# Fitting a minibinder to an Aspergillus protein

The target is a xylose isomerase-like TIM barrel domain-containing protein from Aspergillus, or possibly one domain of it: MLPASCSPPISTDDGFIEESHRAGGPNLCGFPSVFCGTISVEECPMEDIWTIATKWDIKIITFYMGNFKPRFELSKEPTPTLRLRAPNKSKTHWLEAAREIYQRLCEDGLHIAVEILDESYDFLSNI

The starting design is an 82-residue minibinder: QDFFRDFKNRAQEFLERLDDDSEESLRKREAAQEFLSMISYFEKKSKKDFKVTRKEFLDYLDAASRDDDERYELYREIFGLN

Structure prediction before any mutation:
Amino acid sequence: MLPASCSPPISTDDGFIEESHRAGGPNLCGFPSVFCGTISVEECPMEDIWTIATKWDIKIITFYMGNFKPRFELSKEPTPTLRLRAPNKSKTHWLEAAREIYQRLCEDGLHIAVEILDESYDFLSNI
Amino acid sequence: QDFFRDFKNRAQEFLERLDDDSEESLRKREAAQEFLSMISYFEKKSKKDFKVTRKEFLDYLDAASRDDDERYELYREIFGLN
């Protein structure tokens, strides 16, 4: 049985994971992660991404694209990621939503990982 | 009135001042990028007519930073609001 206060990661065979504070994929960098640079993506389909999130009853609070590395493994190559912050109450749908958003990005040739992160997890508070 | 441009410029100037890799600077860069992404999205969302007023956008930021005093103060720092 999973601990009530901290769930272990749930991995799937397509590289998508579900953790206590986030869900997404494919192959998200290890958590905690650090932002290490902006990604410039000219034609990100954000309108479609908002539509997908709305379908899954996920309220996007903030979003951005960035390069991320595991906090303690800064020598690794960065992982380009679309990070979405959302209320934890919608967490049941995060894994499914992240898959659909990633599929939508791939339709445009954008092979960027998708990470949906608990709005209460505030990177600003953890530094 | 093009407050989107003004706010984008302020955030970009703020990012340019953060030129080291300290954890504090990384935190501030991430928040500034969040801010830029939201501004750019709301600016583009105006399809047929105007839009989001300055007050409405600031009200959105206030709601998005509810219960997070550090994020609220960081947004004020980006705007140059003391």
């Amino acid at each position: 049985m999973l601990p009530a206060s901290c769930s272990p990661p749930i991995s799937t065979d397509d590289g998508f994971i579900e953790e206590s504070h986030r869900a997404g994929g494919p192959n998200l960098c290890g958590f905690p992660s650090v932002f290490c640079g902006t990604i410039s993506v000219e034609e990100c389909p954000m309108e479609d991404i908002w539509t997908i999130a709305t379908k899954w009853d996920i309220k996007i609070i903030t979003f951005y694209m960035g390069n991320f590395k595991p906090r303690f493994e800064l020598s690794k190559e960065p992982t380009p990621t679309l990070r979405l912050r959302a209320p934890n109450k919608s967490k049941t749908h995060w894994l499914e939503a992240a898959r659909e958003i990633y599929q939508r990005l791939c339709e445009d040739g954008l092979h960027i990982a998708v990470e949906i992160l608990d709005e209460s997890y505030d990177f600003l508070s953890n530094i | 009135q093009d407050f989107f441009r003004d706010f984008k410029n302020r955030a970009q100037e703020f990012l340019e001042r953060l030129d080291d890799d300290s954890e504090e600077s990384l935190r501030k860069r991430e928040a500034a990028q969040e801010f830029l992404s939201m501004i750019s999205y709301f600016e583009k969302k105006s399809k047929k007519d105007f839009k989001v007023t300055r007050k409405e956008f600031l009200d959105y930021l206030d709601a998005a930073s509810r219960d997070d005093d550090e994020r609220y103060e960081l947004y004020r720092e980006i705007f140059g609001l003391n």

The site spans target strands carrying Phe35, Thr62, Phe63, Tyr64, Arg83 and Arg85, and a helix carrying Met46, Glu47 and Trp50. The binder meets it mainly through helix 2. All structures and outcomes here are computed predictions, with no experimental test behind them. Below, residues belong to the binder unless marked as the target's.

## Charges facing the target's strands

Would phenylalanine in place of Glu30 outcompete the starting design? The glutamate rests against target Phe35, Tyr64 and Phe123, hydrogen-bonds to that tyrosine and forms a salt bridge with target Arg83. No, the variant is predicted to lose. It has no reliable bound pose, perhaps because an aromatic ring cannot replace those polar bonds.

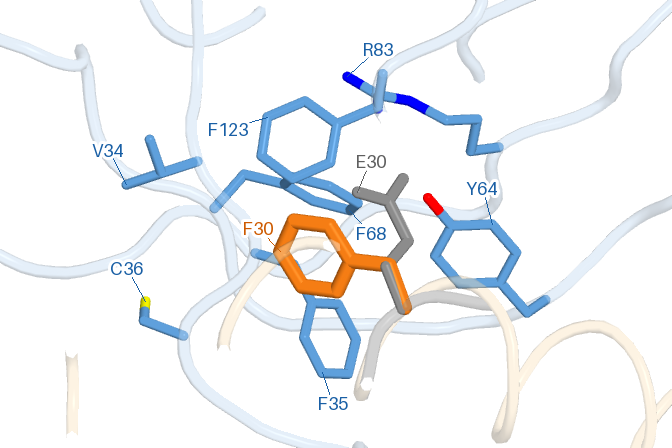
Phenylalanine (orange) in place of Glu30 (gray), overlaid on the earlier pose, with target residues including Phe35, Tyr64 and Arg83 in blue. In every panel, a dashed line is a polar contact in that particular model; the text follows the consensus of the predictions, so the two can differ.

Is histidine in place of Arg71, which sits near the like charge of target Arg85, neutral for binding? No, it is predicted to be detrimental. Removing a repulsion sounds helpful, yet the variant cannot be placed with confidence, and the contacts do not explain why.

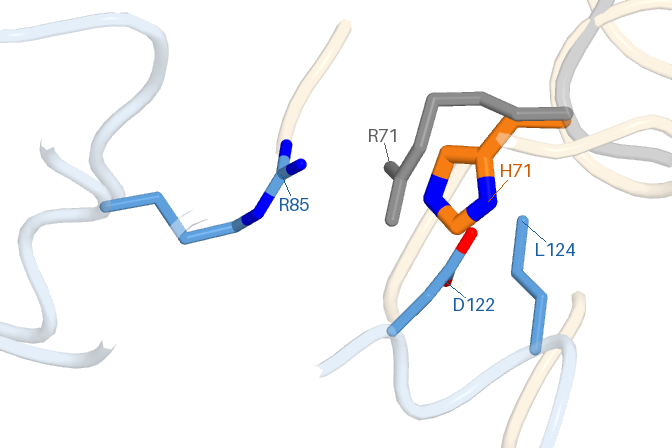
Histidine in place of Arg71, overlaid on the earlier pose near target Arg85, Asp122 and Leu124.

Glu34 touches target Thr62 and Tyr64, hydrogen-bonds to the threonine and pairs with target Arg85. If we put aspartate in its place, do we lose affinity? Yes, predicted affinity falls, and the pose becomes uncertain. Aspartate keeps the charge but is a carbon shorter, so reach probably matters.

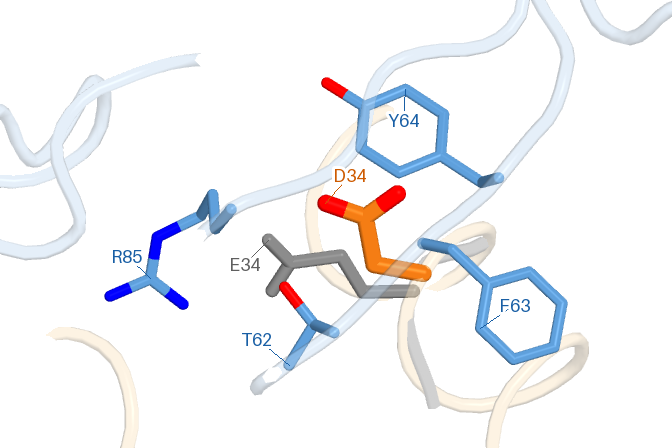
Aspartate in place of Glu34, overlaid on the earlier pose near target Thr62, Tyr64 and Arg85.

## Helix 2 around target Phe35

Would lysine in place of Arg29, which leans on target Phe35, beat the starting design? Yes, it is predicted to, and the mutation is carried forward. Lysine keeps that contact, while Lys48 gains a salt bridge with target Glu47. The bridge may help, though its link to so distant a mutation is unclear.

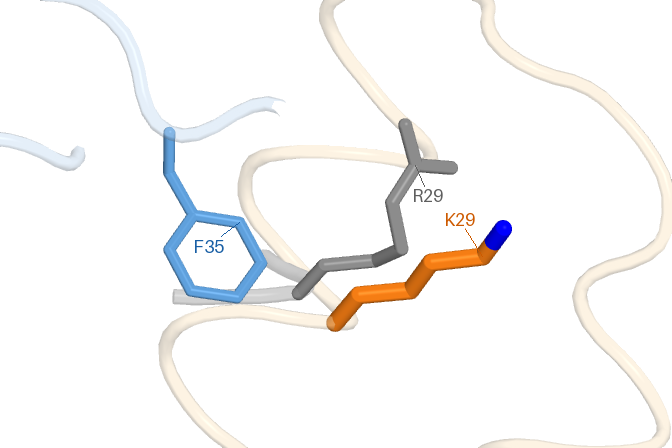
Lysine in place of Arg29, beside target Phe35.

Is it neutral to combine valine in place of Glu23 with aspartate in place of Glu30? Glu23 currently has no stable target partner, while Glu30 bonds to target Tyr64 and Arg83. No, modelled binding is far worse, and no dependable pose emerges. The shorter acid may miss its partners, but either mutation could contribute.

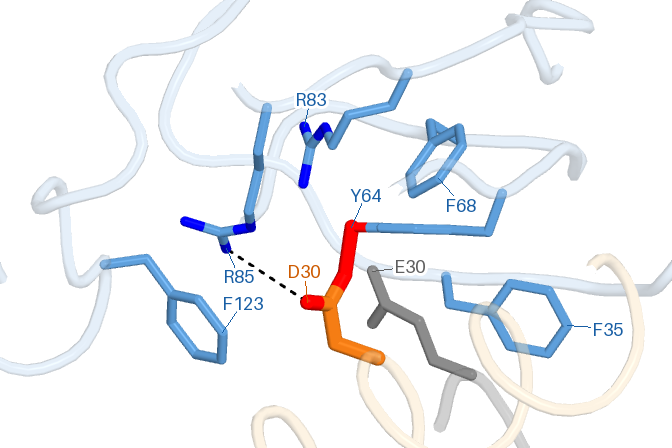
Aspartate in place of Glu30, near target Phe35, Tyr64 and Arg83.

If we put leucine in place of Glu30, with those same bonds at stake, and valine in place of Ala31, which has no lasting target contact, do we lose affinity? Yes, predicted affinity falls sharply. The pose is unresolved; losing the acid is a plausible cause, although valine's share is unknown.

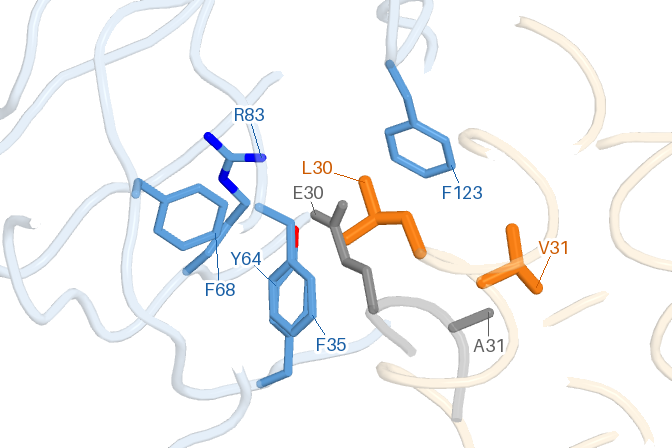
Leucine in place of Glu30 and valine in place of Ala31, near target Phe35, Tyr64 and Arg83.

## Helix 3 and the following loop

Ala63 makes no consistent contact with the target. Would histidine in its place outcompete the best design so far? Yes, the prediction favors it, so His63 joins Lys29. Histidine finds no regular partner either, leaving the gain unexplained.

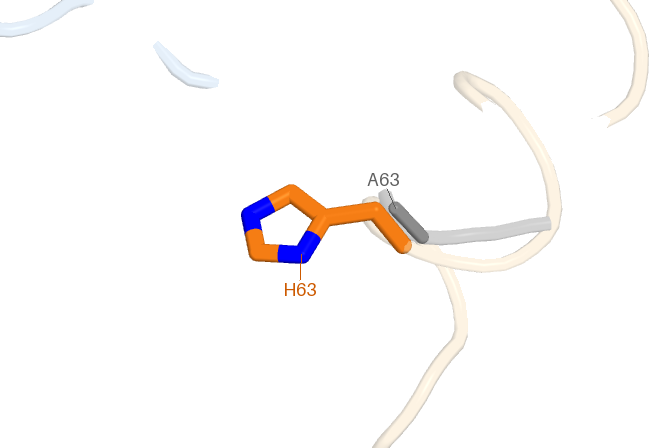
Histidine in place of Ala63, with no target residue close enough to draw.

Is leucine in place of Asp68, a loop residue lying against target Phe123, a neutral change? No, it is predicted to be strongly detrimental. Leucine meets target Asp122 instead, and Glu70 reaches target Leu124, but Leu26 leaves target Cys36 and Arg66 loses its salt bridge with target Glu119. The aspartate may help shape the loop.

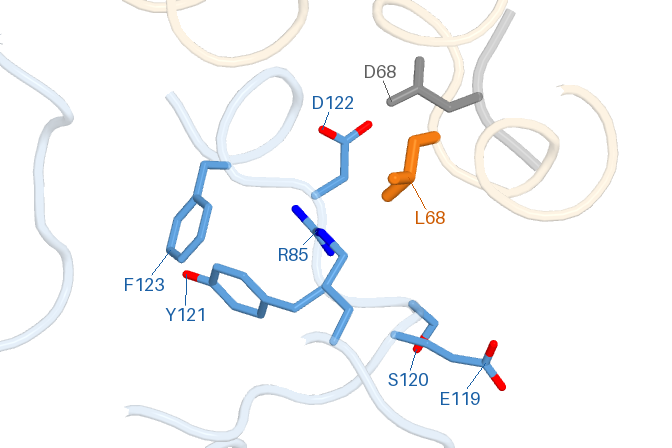
Leucine in place of Asp68, near target Glu119, Asp122 and Phe123.

## Along the face of helix 2

If we put asparagine in place of Gln33 and isoleucine in place of Ser40, do we lose affinity? Gln33 only grazes target Phe35, Thr38, Tyr64 and Met65, and Ser40 has no steady partner. No, we gain predicted affinity, and both mutations stay.

Asn33 settles against target Phe35 and Thr38 and hydrogen-bonds to the backbone of target Met65, while Ile40 meets target Val41 and Met46. Ser37 also reaches that valine, and Lys44 bonds to the backbone of target Glu42. Added hydrogen bonding and nonpolar contact may both help, but neither mutation can be credited alone.

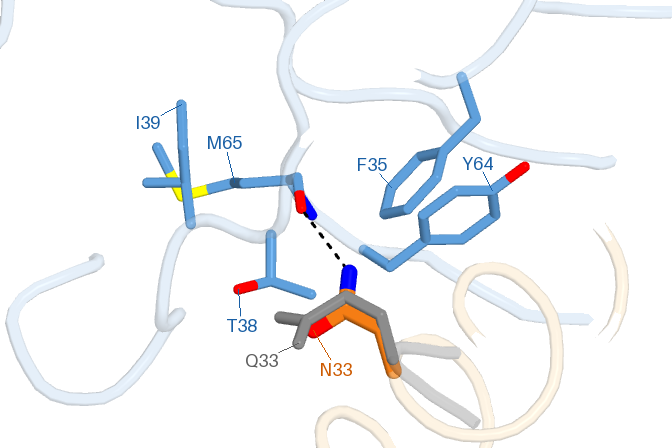
Asparagine in place of Gln33, near target Phe35, Thr38 and Met65.

Would methionine in place of Lys44, the residue bonded to target Glu42, outcompete this new design? Plausibly not; they are predicted to be evenly matched, so lysine stays. Methionine lies against target Met46 and Glu47, while Tyr41 loses touch with that glutamate. Leu15 and Arg27 reach target Thr38 and Ile127, respectively. The gains and losses may cancel.

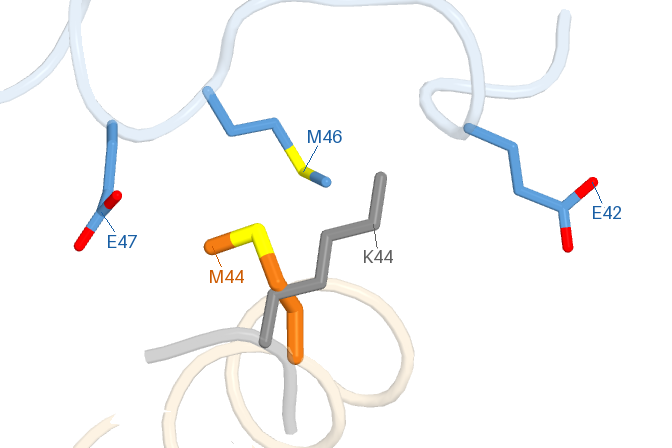
Methionine in place of Lys44, near target Glu42, Met46 and Glu47.

Is leucine in place of Glu30 neutral when made alone? The glutamate still touches target Phe35 and bonds to target Tyr64 and Arg83. No, predicted binding is far worse. Leucine keeps contact with both rings, and Ser37 gains target Phe63, but the hydrogen bond and salt bridge disappear. This round suggests that nonpolar contact cannot stand in for them.

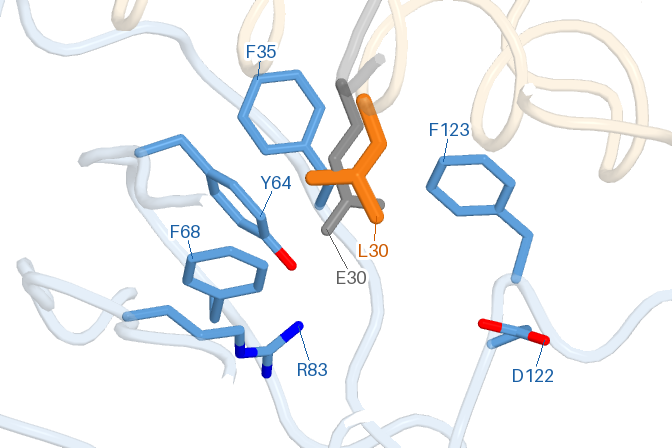
Leucine in place of Glu30, near target Phe35, Tyr64 and Arg83.

If we put leucine in place of Asn33, which bonds to the backbone of target Met65, do we lose affinity? No, predicted affinity holds level, and without a gain Asn33 remains. Leucine touches target Phe35, Thr38 and Tyr64, Ser37 meets target Phe63, and Tyr60 bonds to the backbone of target Ile60. These contacts may offset the missing bond.

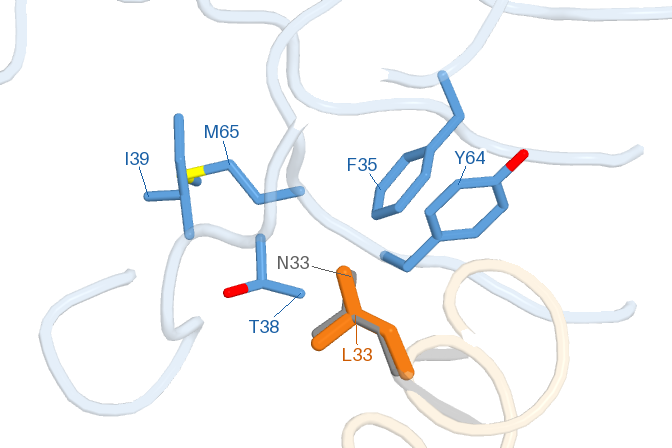
Leucine in place of Asn33, near target Phe35, Thr38, Tyr64 and Met65.

Would methionine in place of Leu26, which just brushes target Phe35 and Cys36, beat the best design so far? Probably not; the prediction is about even, and Leu26 stays. Methionine contacts both more fully, and Ser37 meets target Phe63, but the extra contact apparently adds little.

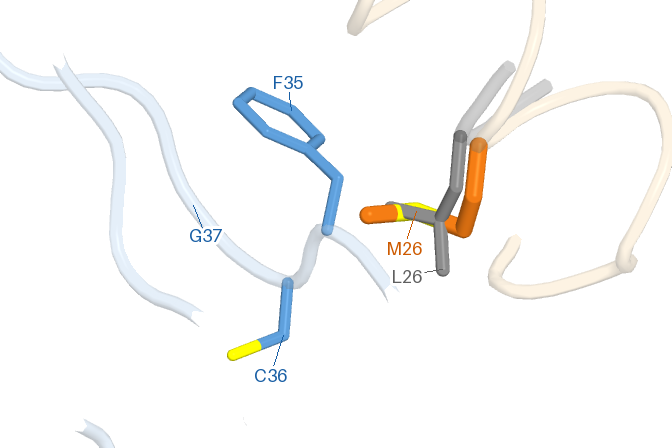
Methionine in place of Leu26, near target Phe35, Cys36 and Gly37.

Is asparagine in place of Arg27, together with aspartate in place of Glu30, neutral? Arg27 has no persistent contact at this stage, whereas Glu30 holds target Tyr64 and Arg83. No, the pair is predicted to be very damaging, with no trustworthy pose. Both rounds containing Asp30 fare badly, suggesting that it is too short, though neither tests it alone.

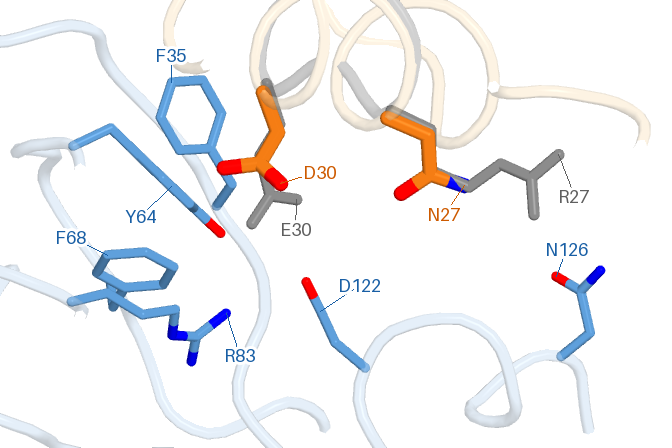
Asparagine in place of Arg27 and aspartate in place of Glu30, overlaid on the earlier pose near target Tyr64, Arg83 and Asp122.

Met38 nestles against target Trp50, Thr62 and Phe63. Does leucine in its place cost affinity? No, computed affinity is about the same, and Met38 is retained. Leucine loses the tryptophan but keeps the other partners, while Ser37 gains target Phe63 and Tyr60 bonds to the backbone of target Ile60. Either nonpolar side chain seems adequate.

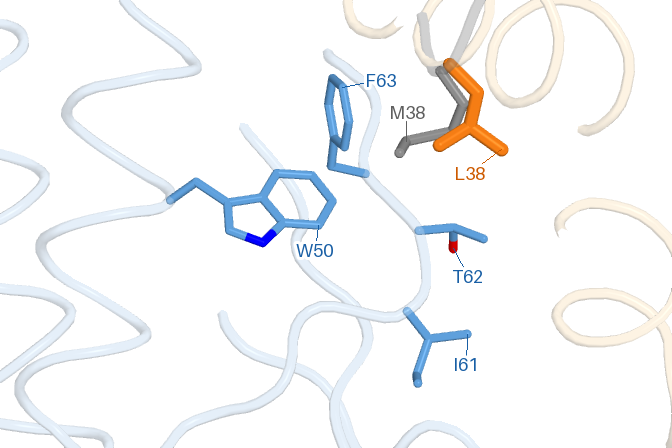
Leucine in place of Met38, near target Trp50, Thr62 and Phe63.

Would phenylalanine in place of Glu34, the partner of target Thr62, Tyr64 and Arg85, outcompete the best design so far? No, it is predicted to lose by a wide margin, and its placement is uncertain. Alongside the aspartate result, this suggests that the position needs both charge and length.

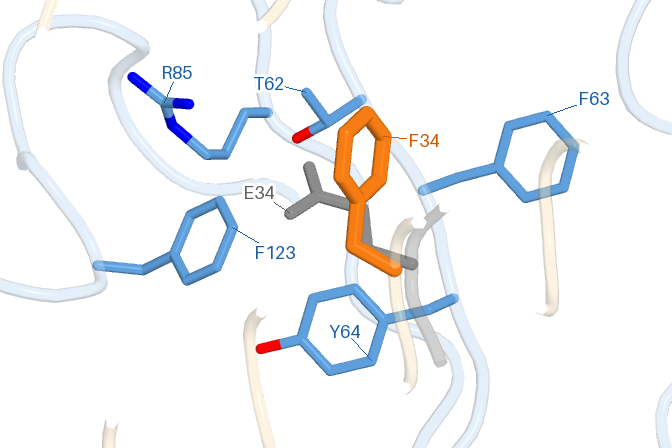
Phenylalanine in place of Glu34, near target Thr62, Tyr64 and Arg85.

Is proline in place of Glu30, still bonded to target Tyr64 and Arg83, a neutral change? No, modelled binding suffers badly. Proline touches target Phe35, Tyr64, Phe123 and Ile127, and other contacts appear, but the polar bonds at this position vanish, as does Glu23's salt bridge with target Arg71. The lost glutamate is again the likely cause, and proline may also distort the helix.

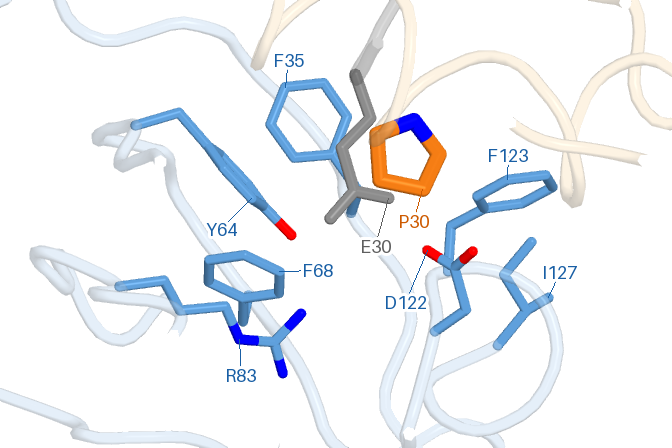
Proline in place of Glu30, near target Phe35, Tyr64, Arg83 and Phe123.

## Around the target's helix and nearby strand

If we put methionine in place of Lys45, which only skims target Glu47, do we lose affinity? No, predicted affinity is kept but not improved, so Lys45 stays. Methionine rests against that glutamate, Ser37 meets target Phe63, and Tyr60 bonds to the backbone of target Ile60. The positive charge here appears dispensable.

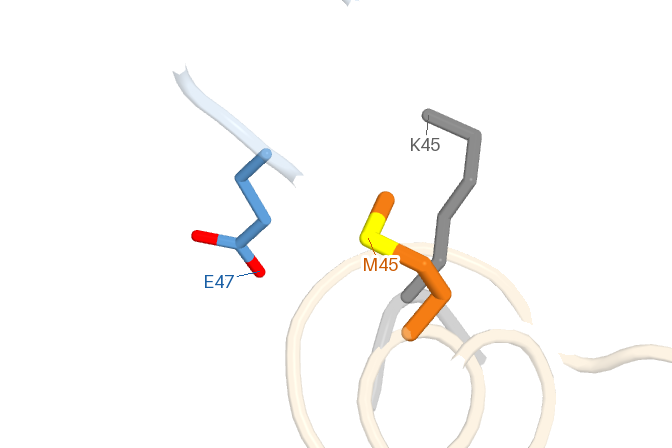
Methionine in place of Lys45, beside target Glu47.

Would isoleucine in place of Ala31, with arginine in place of Tyr60, outcompete the best design so far? Ala31 has no stable target contact, and Tyr60 hydrogen-bonds to the backbone of target Ile61. Yes, the pair is predicted to win, and both are kept.

Ile31 finds no steady partner, and Arg60 only grazes target Trp50, Ile60 and Ile61. Elsewhere, Arg27 gains a salt bridge with target Asp122, Ser37 meets target Phe63, and Phe42 reaches target Trp50. The binder may sit slightly differently, though this round cannot say which mutation is responsible.

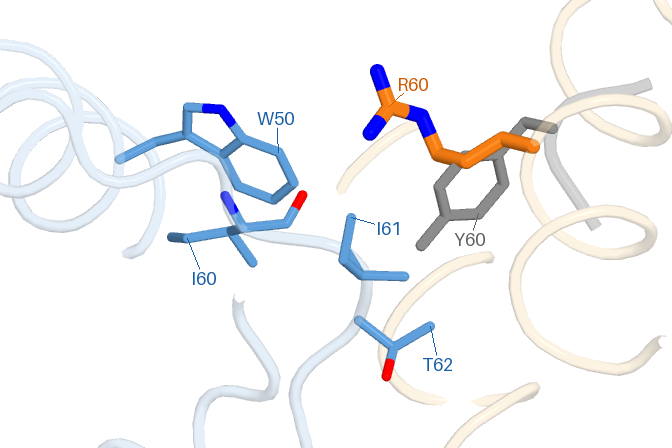
Arginine in place of Tyr60, near target Trp50, Ile60 and Ile61.

## The whole interface

The best design overall carries Lys29, Ile31, Asn33, Ile40, Arg60 and His63, and is predicted to bind far better than the start.

Its sequence is: QDFFRDFKNRAQEFLERLDDDSEESLRKKEIANEFLSMIIYFEKKSKKDFKVTRKEFLDRLDHASRDDDERYELYREIFGLN

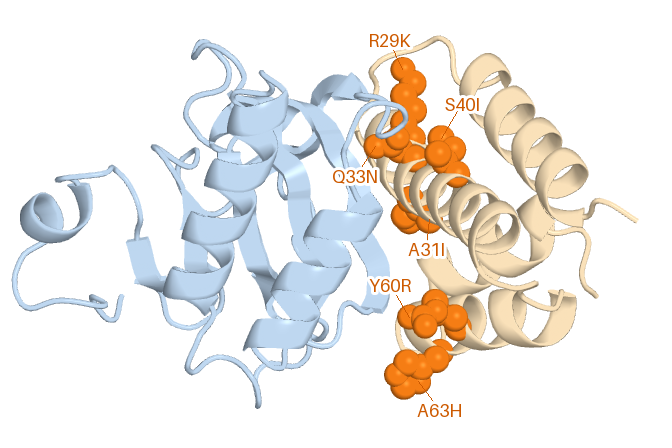
The final complex, with the target in pale blue, the binder in pale orange and side chains that differ from the start as orange spheres.

What does this target want from a binder? Above all, the predictions favor glutamates at positions 30 and 34. Glu30 bonds to target Tyr64 and Arg83, and Glu34 to target Thr62 and Arg85. Every variant that replaces either fares worse, including those that keep the charge.

Further along helix 2, the favored design covers target Val41, Met46, Trp50 and Phe63 with nonpolar and aromatic side chains at positions 38, 40, 41 and 42, helped by Ser37. Glu23, Arg27 and Lys48 add flanking salt bridges. Lysine is preferred to arginine at 29 and histidine to alanine at 63, while Asn33 with Ile40, and Ile31 with Arg60, are supported only as pairs. Positions 26, 33, 38, 44 and 45 each tolerate the nonpolar replacement tried, without benefit.

The predictions argue against shortening the central glutamates or trading them for nonpolar contact. They also favor keeping Asp68 over leucine and Arg71 over histidine, even though both sit near like charges on the target.